# Mutations at the interface of a minibinder and a VOC domain-containing protein

The target is a VOC domain-containing protein from Micromonosporaceae.

Target sequence: MSSTPVTWFEIGSDRPDEAQRFYADLFGWTFEEQGGPGGSYRQTAAGGEPGIGGAIRGTDSAADNYAIFYAQVTDVAETCRRAESAGGTVLAPPVTTPSGLTHARLRDPSGNLLGVFTPPAAG

Starting binder sequence: GKYFVLEMKEKGFSSPFYLLIEYDEEKNIPTILDFYKNKKDAEKELKKRKGEVYSPNMSEKEKKEIVSSIYLGSGDYKELEEVLKKQ

Folding the sequences together gives this model.
Amino acid sequence: MSSTPVTWFEIGSDRPDEAQRFYADLFGWTFEEQGGPGGSYRQTAAGGEPGIGGAIRGTDSAADNYAIFYAQVTDVAETCRRAESAGGTVLAPPVTTPSGLTHARLRDPSGNLLGVFTPPAAG
Amino acid sequence: GKYFVLEMKEKGFSSPFYLLIEYDEEKNIPTILDFYKNKKDAEKELKKRKGEVYSPNMSEKEKKEIVSSIYLGSGDYKELEEVLKKQ
């Protein structure tokens, strides 16, 4: 059995401009925006290898904020079934995009939020 | 399969956009087939798909997870941007 890597992170913030400045000032991160001004999604290499990259996503309120990792799995639907059997909760059914990427969000048995995904199907 | 059109509203976009989605009961995973700027164009494509038309009862939380998937697939997001730039 191969180990499952963590390959992405995501920071949910109701004040994404403030969050972006915070991480830029503190860690020197630079960001690229997707989804336009006001911060739908802002990606960063977060200093590059050997680390992982991630993004800041805008949320509706402070109560919705988070900092989570994404585990890269081979089968999101199967991972979700196994997570539920092991005491976790699947927050929404996974969906597949035109590129073939599938993603889901989970809570572990302690209630911590995390994500899982498969990258686009490419040979 | 079953098909439906889903209206998406997301902070940072000036207007809603629309998804054509296929639900494959064998996989139990909805699949986004394409993006549209106009509801009527999405509904026209829905009509061409001669499968069962499906109207899901999706919460706003579930819709936000769909948008998350689009962001994670960077090629998917670029396709959406190109659609939104067109008339």
């Amino acid at each position: 059995m191969s180990s499952t890597p963590v390959t992405w992170f995501e920071i949910g913030s109701d004040r994404p401009d403030e969050a972006q400045r915070f991480y830029a000032d503190l860690f020197g991160w630079t960001f690229e925006e997707q989804g336009g001004p006001g911060g739908s999604y802002r990606q960063t290499a977060a200093g590059g290898e050997p680390g992982i990259g991630g993004a800041i996503r805008g949320t509706d309120s402070a109560a919705d904020n988070y900092a989570i990792f994404y585990a890269q799995v081979t089968d999101v639907a199967e991972t979700c079934r196994r997570a539920e059997s092991a005491g976790g909760t699947v927050l929404a059914p996974p969906v597949t995009t035109p590129s073939g990427l599938t993603h889901a969000r989970l809570r572990d048995p302690s209630g911590n939020l995390l994500g899982v995904f498969t990258p686009p199907a490419a040979g | 399969g079953k098909y439906f059109v889903l209206e998406m509203k997301e902070k940072g976009f000036s207007s809603p956009f629309y998804l054509l989605i296929e639900y494959d009961e064998e996989k139990n995973i909805p699949t986004i087939l394409d993006f549209y700027k106009n509801k009527k164009d999405a509904e026209k494509e829905l009509k061409k798909r001669k499968g069962e038309v499906y109207s899901p009862n999706m919460s706003e939380k579930e819709k936000k997870e769909i948008v998350s998937s689009i962001y994670l697939g960077s090629g998917d997001y670029k396709e959406l941007e190109e659609v939104l730039k067109k008339q």

All structures and effects on binding described here are computed predictions; none has been measured.

## Binder strand 3 and its surroundings

Step 1 introduces P30->L in binder strand 3, and the modelled interface improves greatly. Like proline, leucine rests against target V95 and forms a backbone hydrogen bond with T96, but it also contacts target P93 and pairs with the backbone of P94. Proline lacks an amide hydrogen, so replacing it probably extends the pairing between the chains. L30 is carried forward.

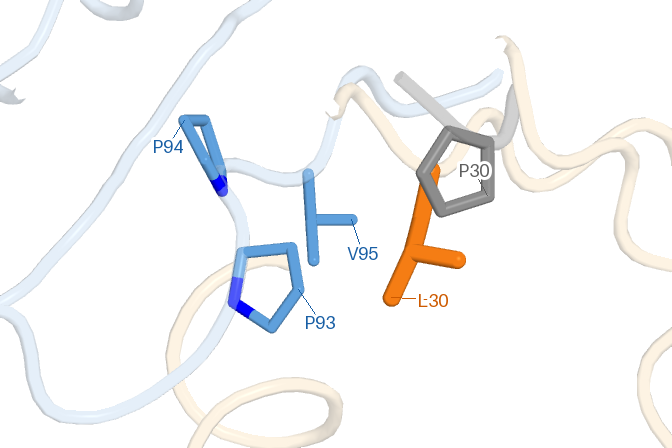
P30->L beside target P93, P94 and V95, with the old side chain gray, the new one orange and target residues blue. The close-ups each come from a single predicted structure, whose polar contacts are dashed; the discussion ignores those that don't recur across predictions.

Step 2 combines L30->P/S68->N and ranks far worse than the best design so far. In helix 2, binder N68 keeps serine's hydrogen bond to target R57 and adds others to target E10 and Y70. Proline, however, gives up the P94 backbone bond and the packing on P93 and V95, a loss the new polar contacts apparently cannot offset.

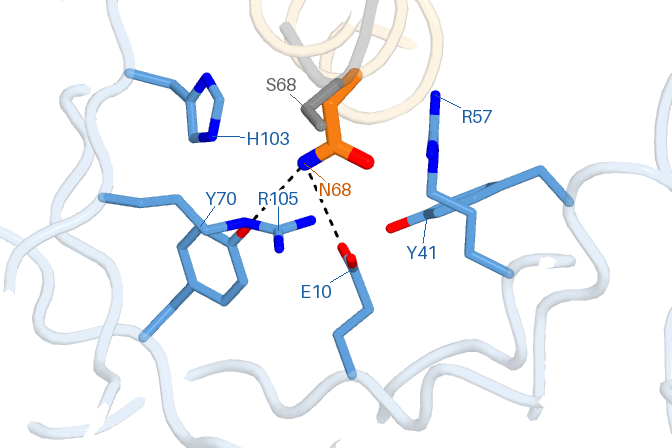
S68->N among target E10, R57, Y70 and H103.

With L30->Y/I66->R in step 3, the modelled interface deteriorates sharply. Binder Y30 preserves the backbone pairing, while R66 in helix 2 lies against target A92 and P93. Both positions lose contact with target V95. A charged side chain may suit this nonpolar patch poorly, although this step alone cannot separate the mutations.

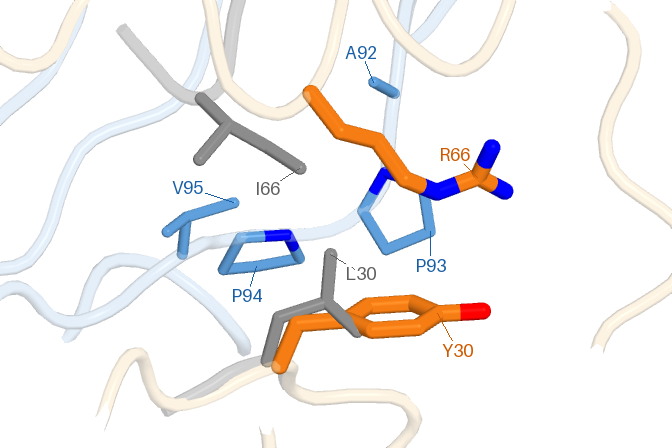
L30->Y/I66->R alongside target A92, P93, P94 and V95.

Step 4, T31->Q/L33->W, makes the design much less likely to bind, by the model. The original strand 3 residues only graze target T96 and P98, and neither replacement finds a lasting contact. The binder shifts, losing packing against target P93, V95 and S40 through its N28, I66 and Y71, respectively. The added bulk may disturb how the strand sits.

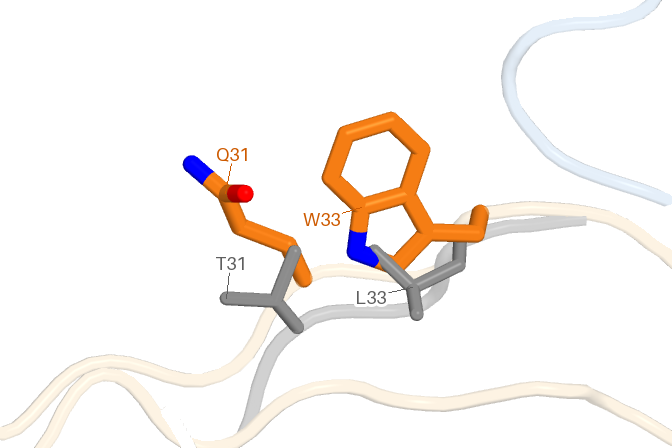
T31->Q/L33->W with the old binder laid onto the new pose and no target residue near enough to draw.

In step 5, I29->L/E81->L ranks better. Binder position 29 trades contact with target A77 for P94 and V95. In helix 3, L81 settles against target G36, where glutamate only brushed G35. Either nonpolar contact could contribute, and both mutations are retained.

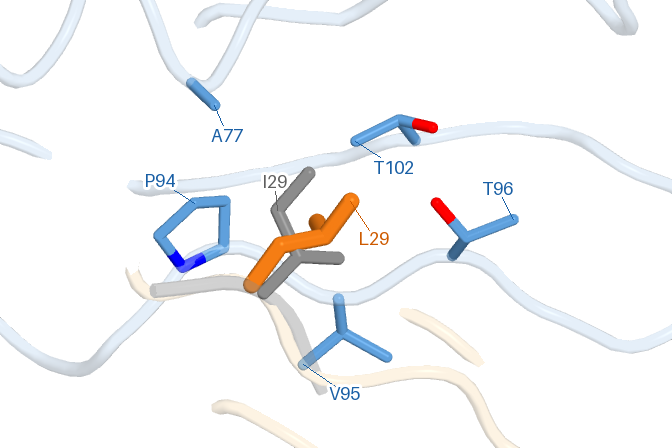
I29->L near target A77, P94 and V95.

## Binder helices 2 and 3, their connecting loop and nearby contacts

Step 6 tests I32->A/L72->K, which ranks far worse. Binder A32 keeps the backbone bond to target T96 but loses isoleucine's packing against V95 and P98. Binder L72, in the loop between the helices, occupies a largely aromatic pocket formed by target W8, Y70, L101, H103 and F117. Lysine gains a salt bridge to target E10 and a hydrogen bond to Y70, but loses W8 and F117. Burying a charge and shortening the strand side chain are both plausible costs.

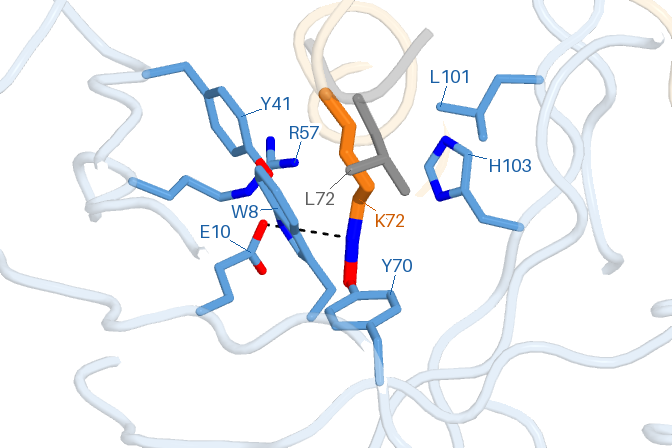
L72->K among target W8, E10, Y70, L101 and H103.

Under F13->L/D76->G in step 7, the modelled interface deteriorates markedly. Either side chain at binder loop position 13 contacts target P37. Binder D76 in helix 3 hydrogen-bonds to target T97 and to both the side chain and backbone of S99, whereas glycine holds no stable contact. Losing this network is the likelier cause, and glycine may also loosen the helix.

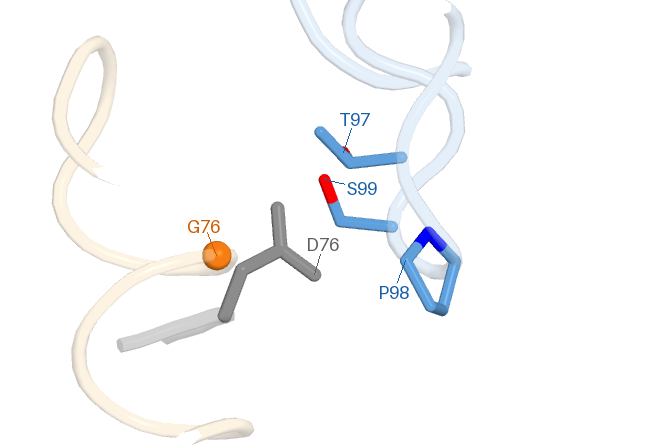
D76->G opposite target T97, P98 and S99.

Step 8 brings I32->W/K64->D, and predicted binding becomes much less likely. Binder W32 retains isoleucine's contacts and adds target T97, while binder position 64 swaps a salt bridge with target D60 for bridges with R57 and R105. Elsewhere, binder S68 loses its bond to R57 and binder L72 loses target W8. These mixed gains and losses do not clearly explain so large a decline.

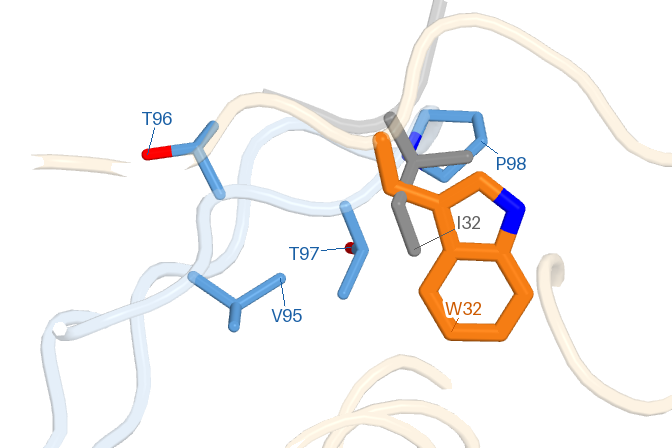
I32->W beside target V95, T96, T97 and P98.

In step 9, V67->L/S74->G improves the modelled interface. Binder position 67 only skims target R57 before and after, and loop position 74 exchanges a faint contact with target S99 for equally faint ones with Q34, Y41 and Q43. Neighbouring binder G73 gains a backbone hydrogen bond to Y41. Glycine's flexibility may let the loop fit more closely, but its effect is not isolated. Both mutations join the best design so far.

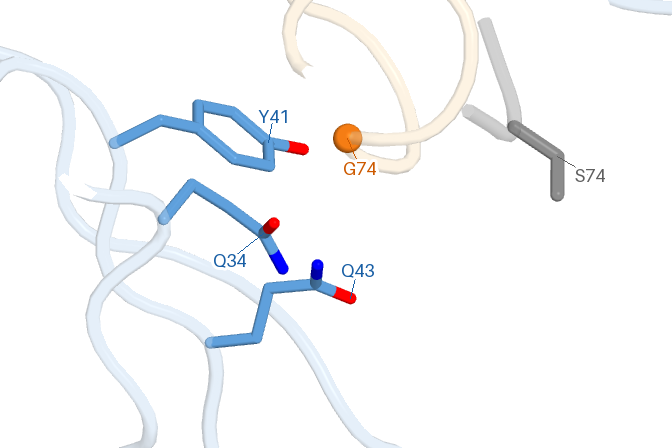
S74->G near target Q34, Y41 and Q43, with the old binder laid onto the new pose.

## The binder loop at positions 11–13 and the start of strand 3

Step 10, F13->H, leaves the ranking about the same. Histidine lacks phenylalanine's contact with target P37, and binder L81 parts from target G36, while binder E10 gains a hydrogen bond to target S40. The P37 contact seems either minor or replaceable. F13 stays.

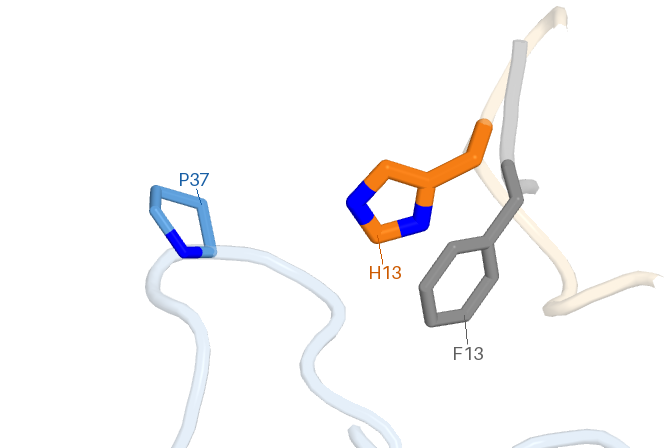
F13->H next to target P37.

Y23->F/L29->I in step 11 also ranks level with the best design so far. Binder position 23, in strand 2, has no persistent target contact with either ring. Isoleucine at 29 returns to target A77 from P94 and V95. This suggests that either aliphatic residue serves there, and cautions against crediting step 5 to L29 alone. Neither mutation is kept.

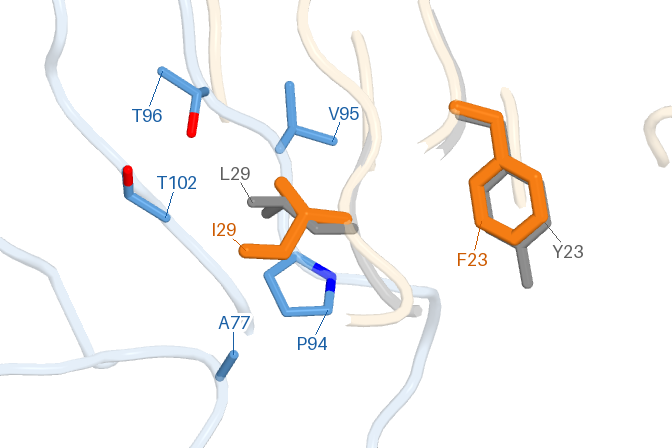
Y23->F/L29->I with target A77, P94 and V95.

Step 12 makes G12->M, with little change in the predicted likelihood of binding. Glycine lies just within reach of target P37, whereas methionine extends to target G58 and T59. Meanwhile, binder F13 and L81 lose their packing against target P37 and G36. The gains and losses may cancel, and G12 remains.

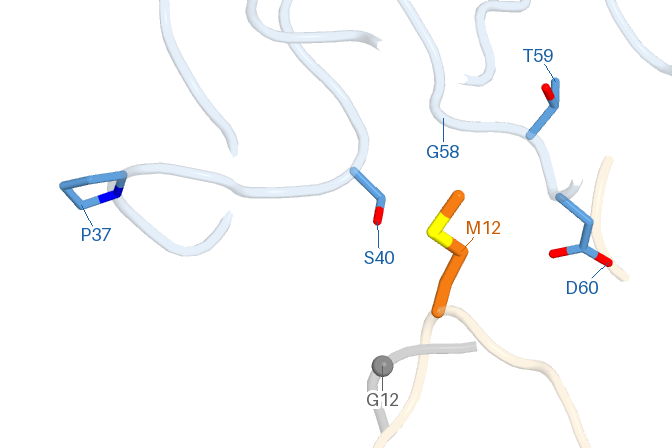
G12->M among target P37, G58, T59 and D60.

After K11->Q in step 13, the ranking is essentially unchanged. Lysine makes only glancing contact with target P37 and D60, and glutamine with D60 alone. The positive charge thus appears to contribute little despite the nearby aspartate. The mutation is not adopted.

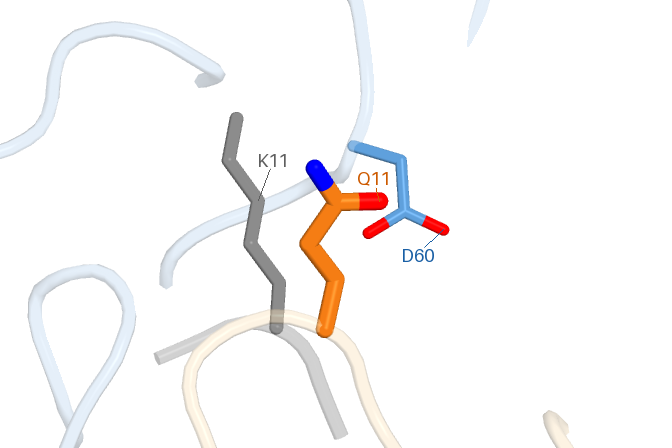
K11->Q near target D60.

## The target segment from A92 to R105

Step 14 places E62->L/I66->L in helix 2, and the design ranks worse. Binder position 62 stays at the fringe of target A92, now also brushing P93, and L66 sits more firmly against V95 than isoleucine does. Farther away, binder G73 loses its bond to target Y41, and binder Y77 loses target Q34. These indirect losses may outweigh the local packing.

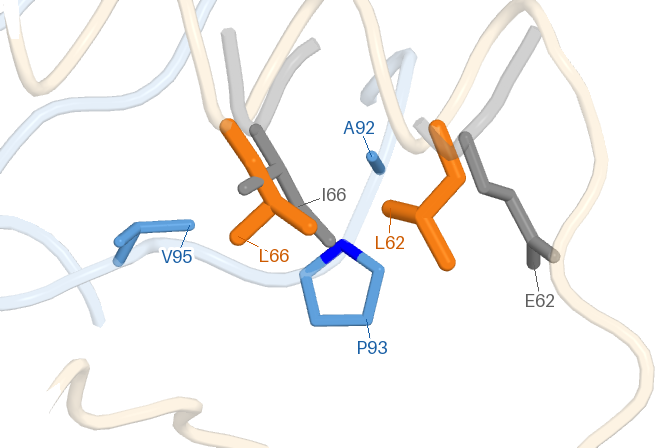
E62->L/I66->L facing target A92, P93 and V95.

With L30->F/D76->S, step 15 is less likely to bind, by the model. Binder F30 maintains the backbone pairing and contact with target P93 but loses V95. Binder S76 still hydrogen-bonds to target T97 and the S99 backbone, yet lacks aspartate's bond to the S99 side chain and its packing against both residues. A short, neutral side chain may only partly replace the carboxylate, though the paired mutations leave the cause open.

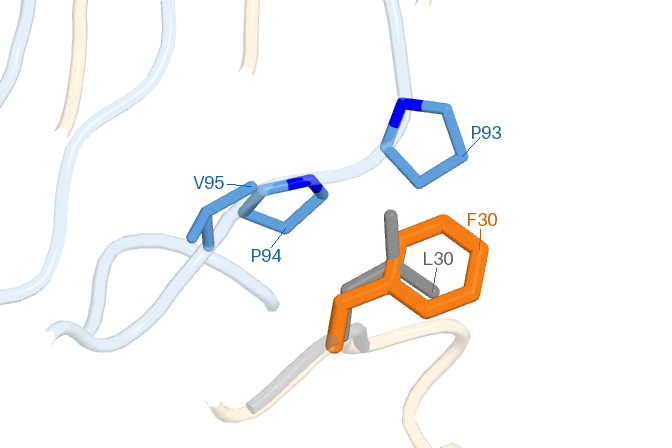
L30->F beside target P93, P94 and V95.

Step 16 tests L30->Y alone, and the ranking holds about steady. Tyrosine loses target V95 but keeps P93 and the backbone bonds to P94 and T96, so these retained contacts probably matter more than leucine's particular shape. By inference, I66->R is the likelier liability in step 3, and D76->S in step 15. The best design so far keeps L30.

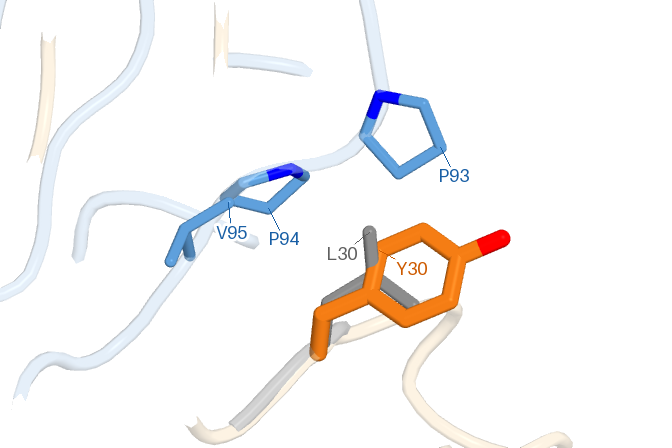
L30->Y beside target P93, P94 and V95.

In step 17, F13->Y/E62->Q makes no appreciable difference to predicted binding. Tyrosine meets target P37 as phenylalanine does, and glutamine, like glutamate, remains marginal near target A92. Neither the added hydroxyl nor the lost charge appears important, and neither mutation is carried forward.

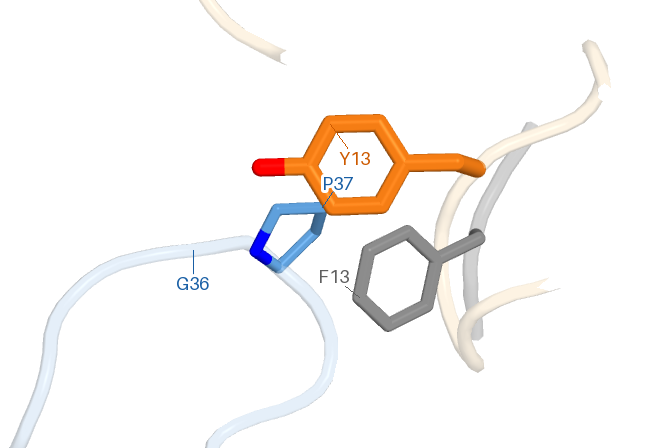
F13->Y next to target G36 and P37.

Step 18, S68->A/S69->A, ranks about the same as the best design so far. Removing these helix 2 hydroxyls eliminates hydrogen bonds to target R57 and H103, and the salt bridge from binder K64 to target D60 also disappears. Binder A69 still fits against target V95 and H103. The polar bonds may add little, or alanine's preference for helices may compensate. The serines stay.

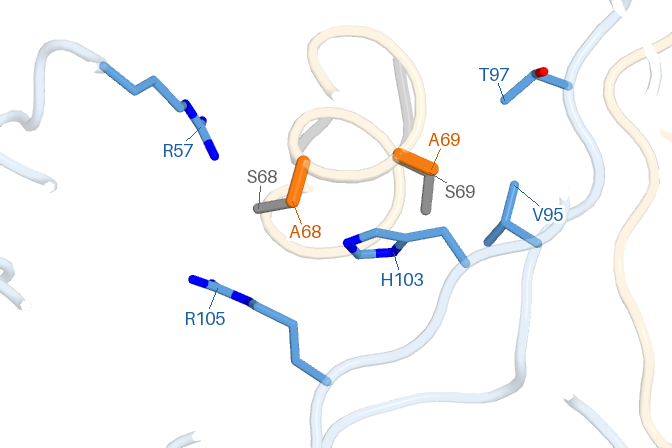
S68->A/S69->A among target R57, V95, H103 and R105.

Step 19 introduces D76->P, and the modelled interface deteriorates severely. Proline touches target T97 but makes none of aspartate's hydrogen bonds to T97 and S99. This single mutation ties the decline to binder position 76. Proline may also strain the helix, but loss of hydrogen bonding fits the glycine and serine variants as well.

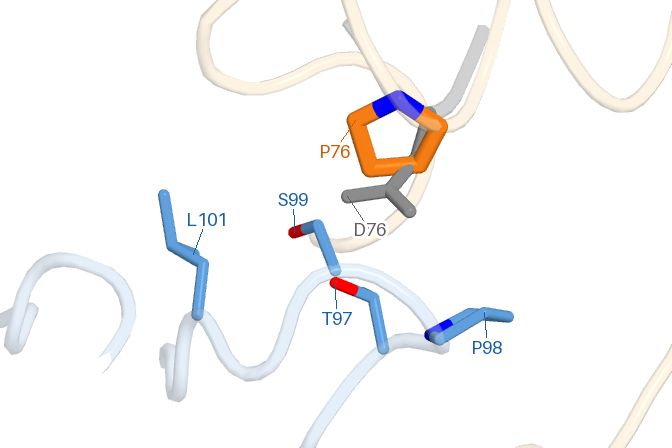
D76->P opposite target T97, P98, S99 and L101.

## The whole interface

The best design overall comes from step 9. It carries I29->L/P30->L/V67->L/S74->G/E81->L, ranks far better than the starting binder and has a confidently predicted interface.

Final binder sequence: GKYFVLEMKEKGFSSPFYLLIEYDEEKNLLTILDFYKNKKDAEKELKKRKGEVYSPNMSEKEKKEILSSIYLGGGDYKELLEVLKKQ

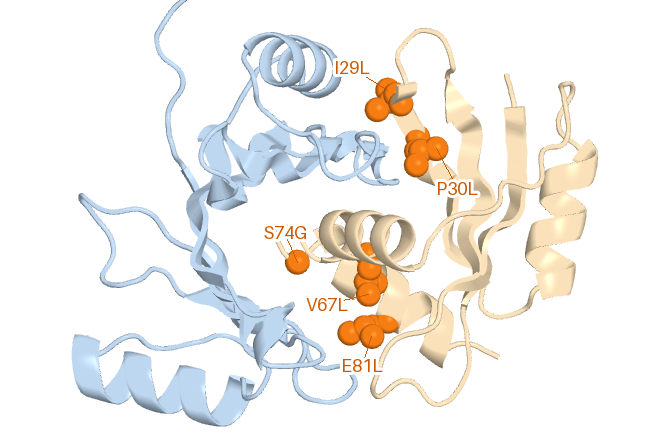
The final complex, with the target pale blue, the binder pale orange and side chains that differ from the start shown as orange spheres.

The predictions favor a binder whose strand 3 pairs with the target backbone at P94 and T96. Binder position 30 appears to need a free backbone amide and a side chain that covers target P93; leucine and tyrosine both serve. They also favor aspartate at binder position 76, hydrogen-bonded to target T97 and S99.

Evidence from paired mutations, which is less certain, supports binder I32 against target V95 and P98, binder L72 in the pocket around target Y70, L101, H103 and F117, and isoleucine at binder position 66. Binder L67 with G74, and L29 with L81, are favored as pairs. Binder positions 11–13 tolerate the single mutations tried, and positions 68 and 69 accept serines or alanines.

The predictions most clearly disfavor proline at binder position 30 or 76. Designs with glycine or serine at 76, a positive charge at 66 or 72, alanine or tryptophan at 32, or added bulk at 31 and 33 also rank worse, although none of these mutations is tested alone. Extra hydrogen bonds or salt bridges do not rescue predicted binding in the designs that give up strand pairing or central nonpolar packing.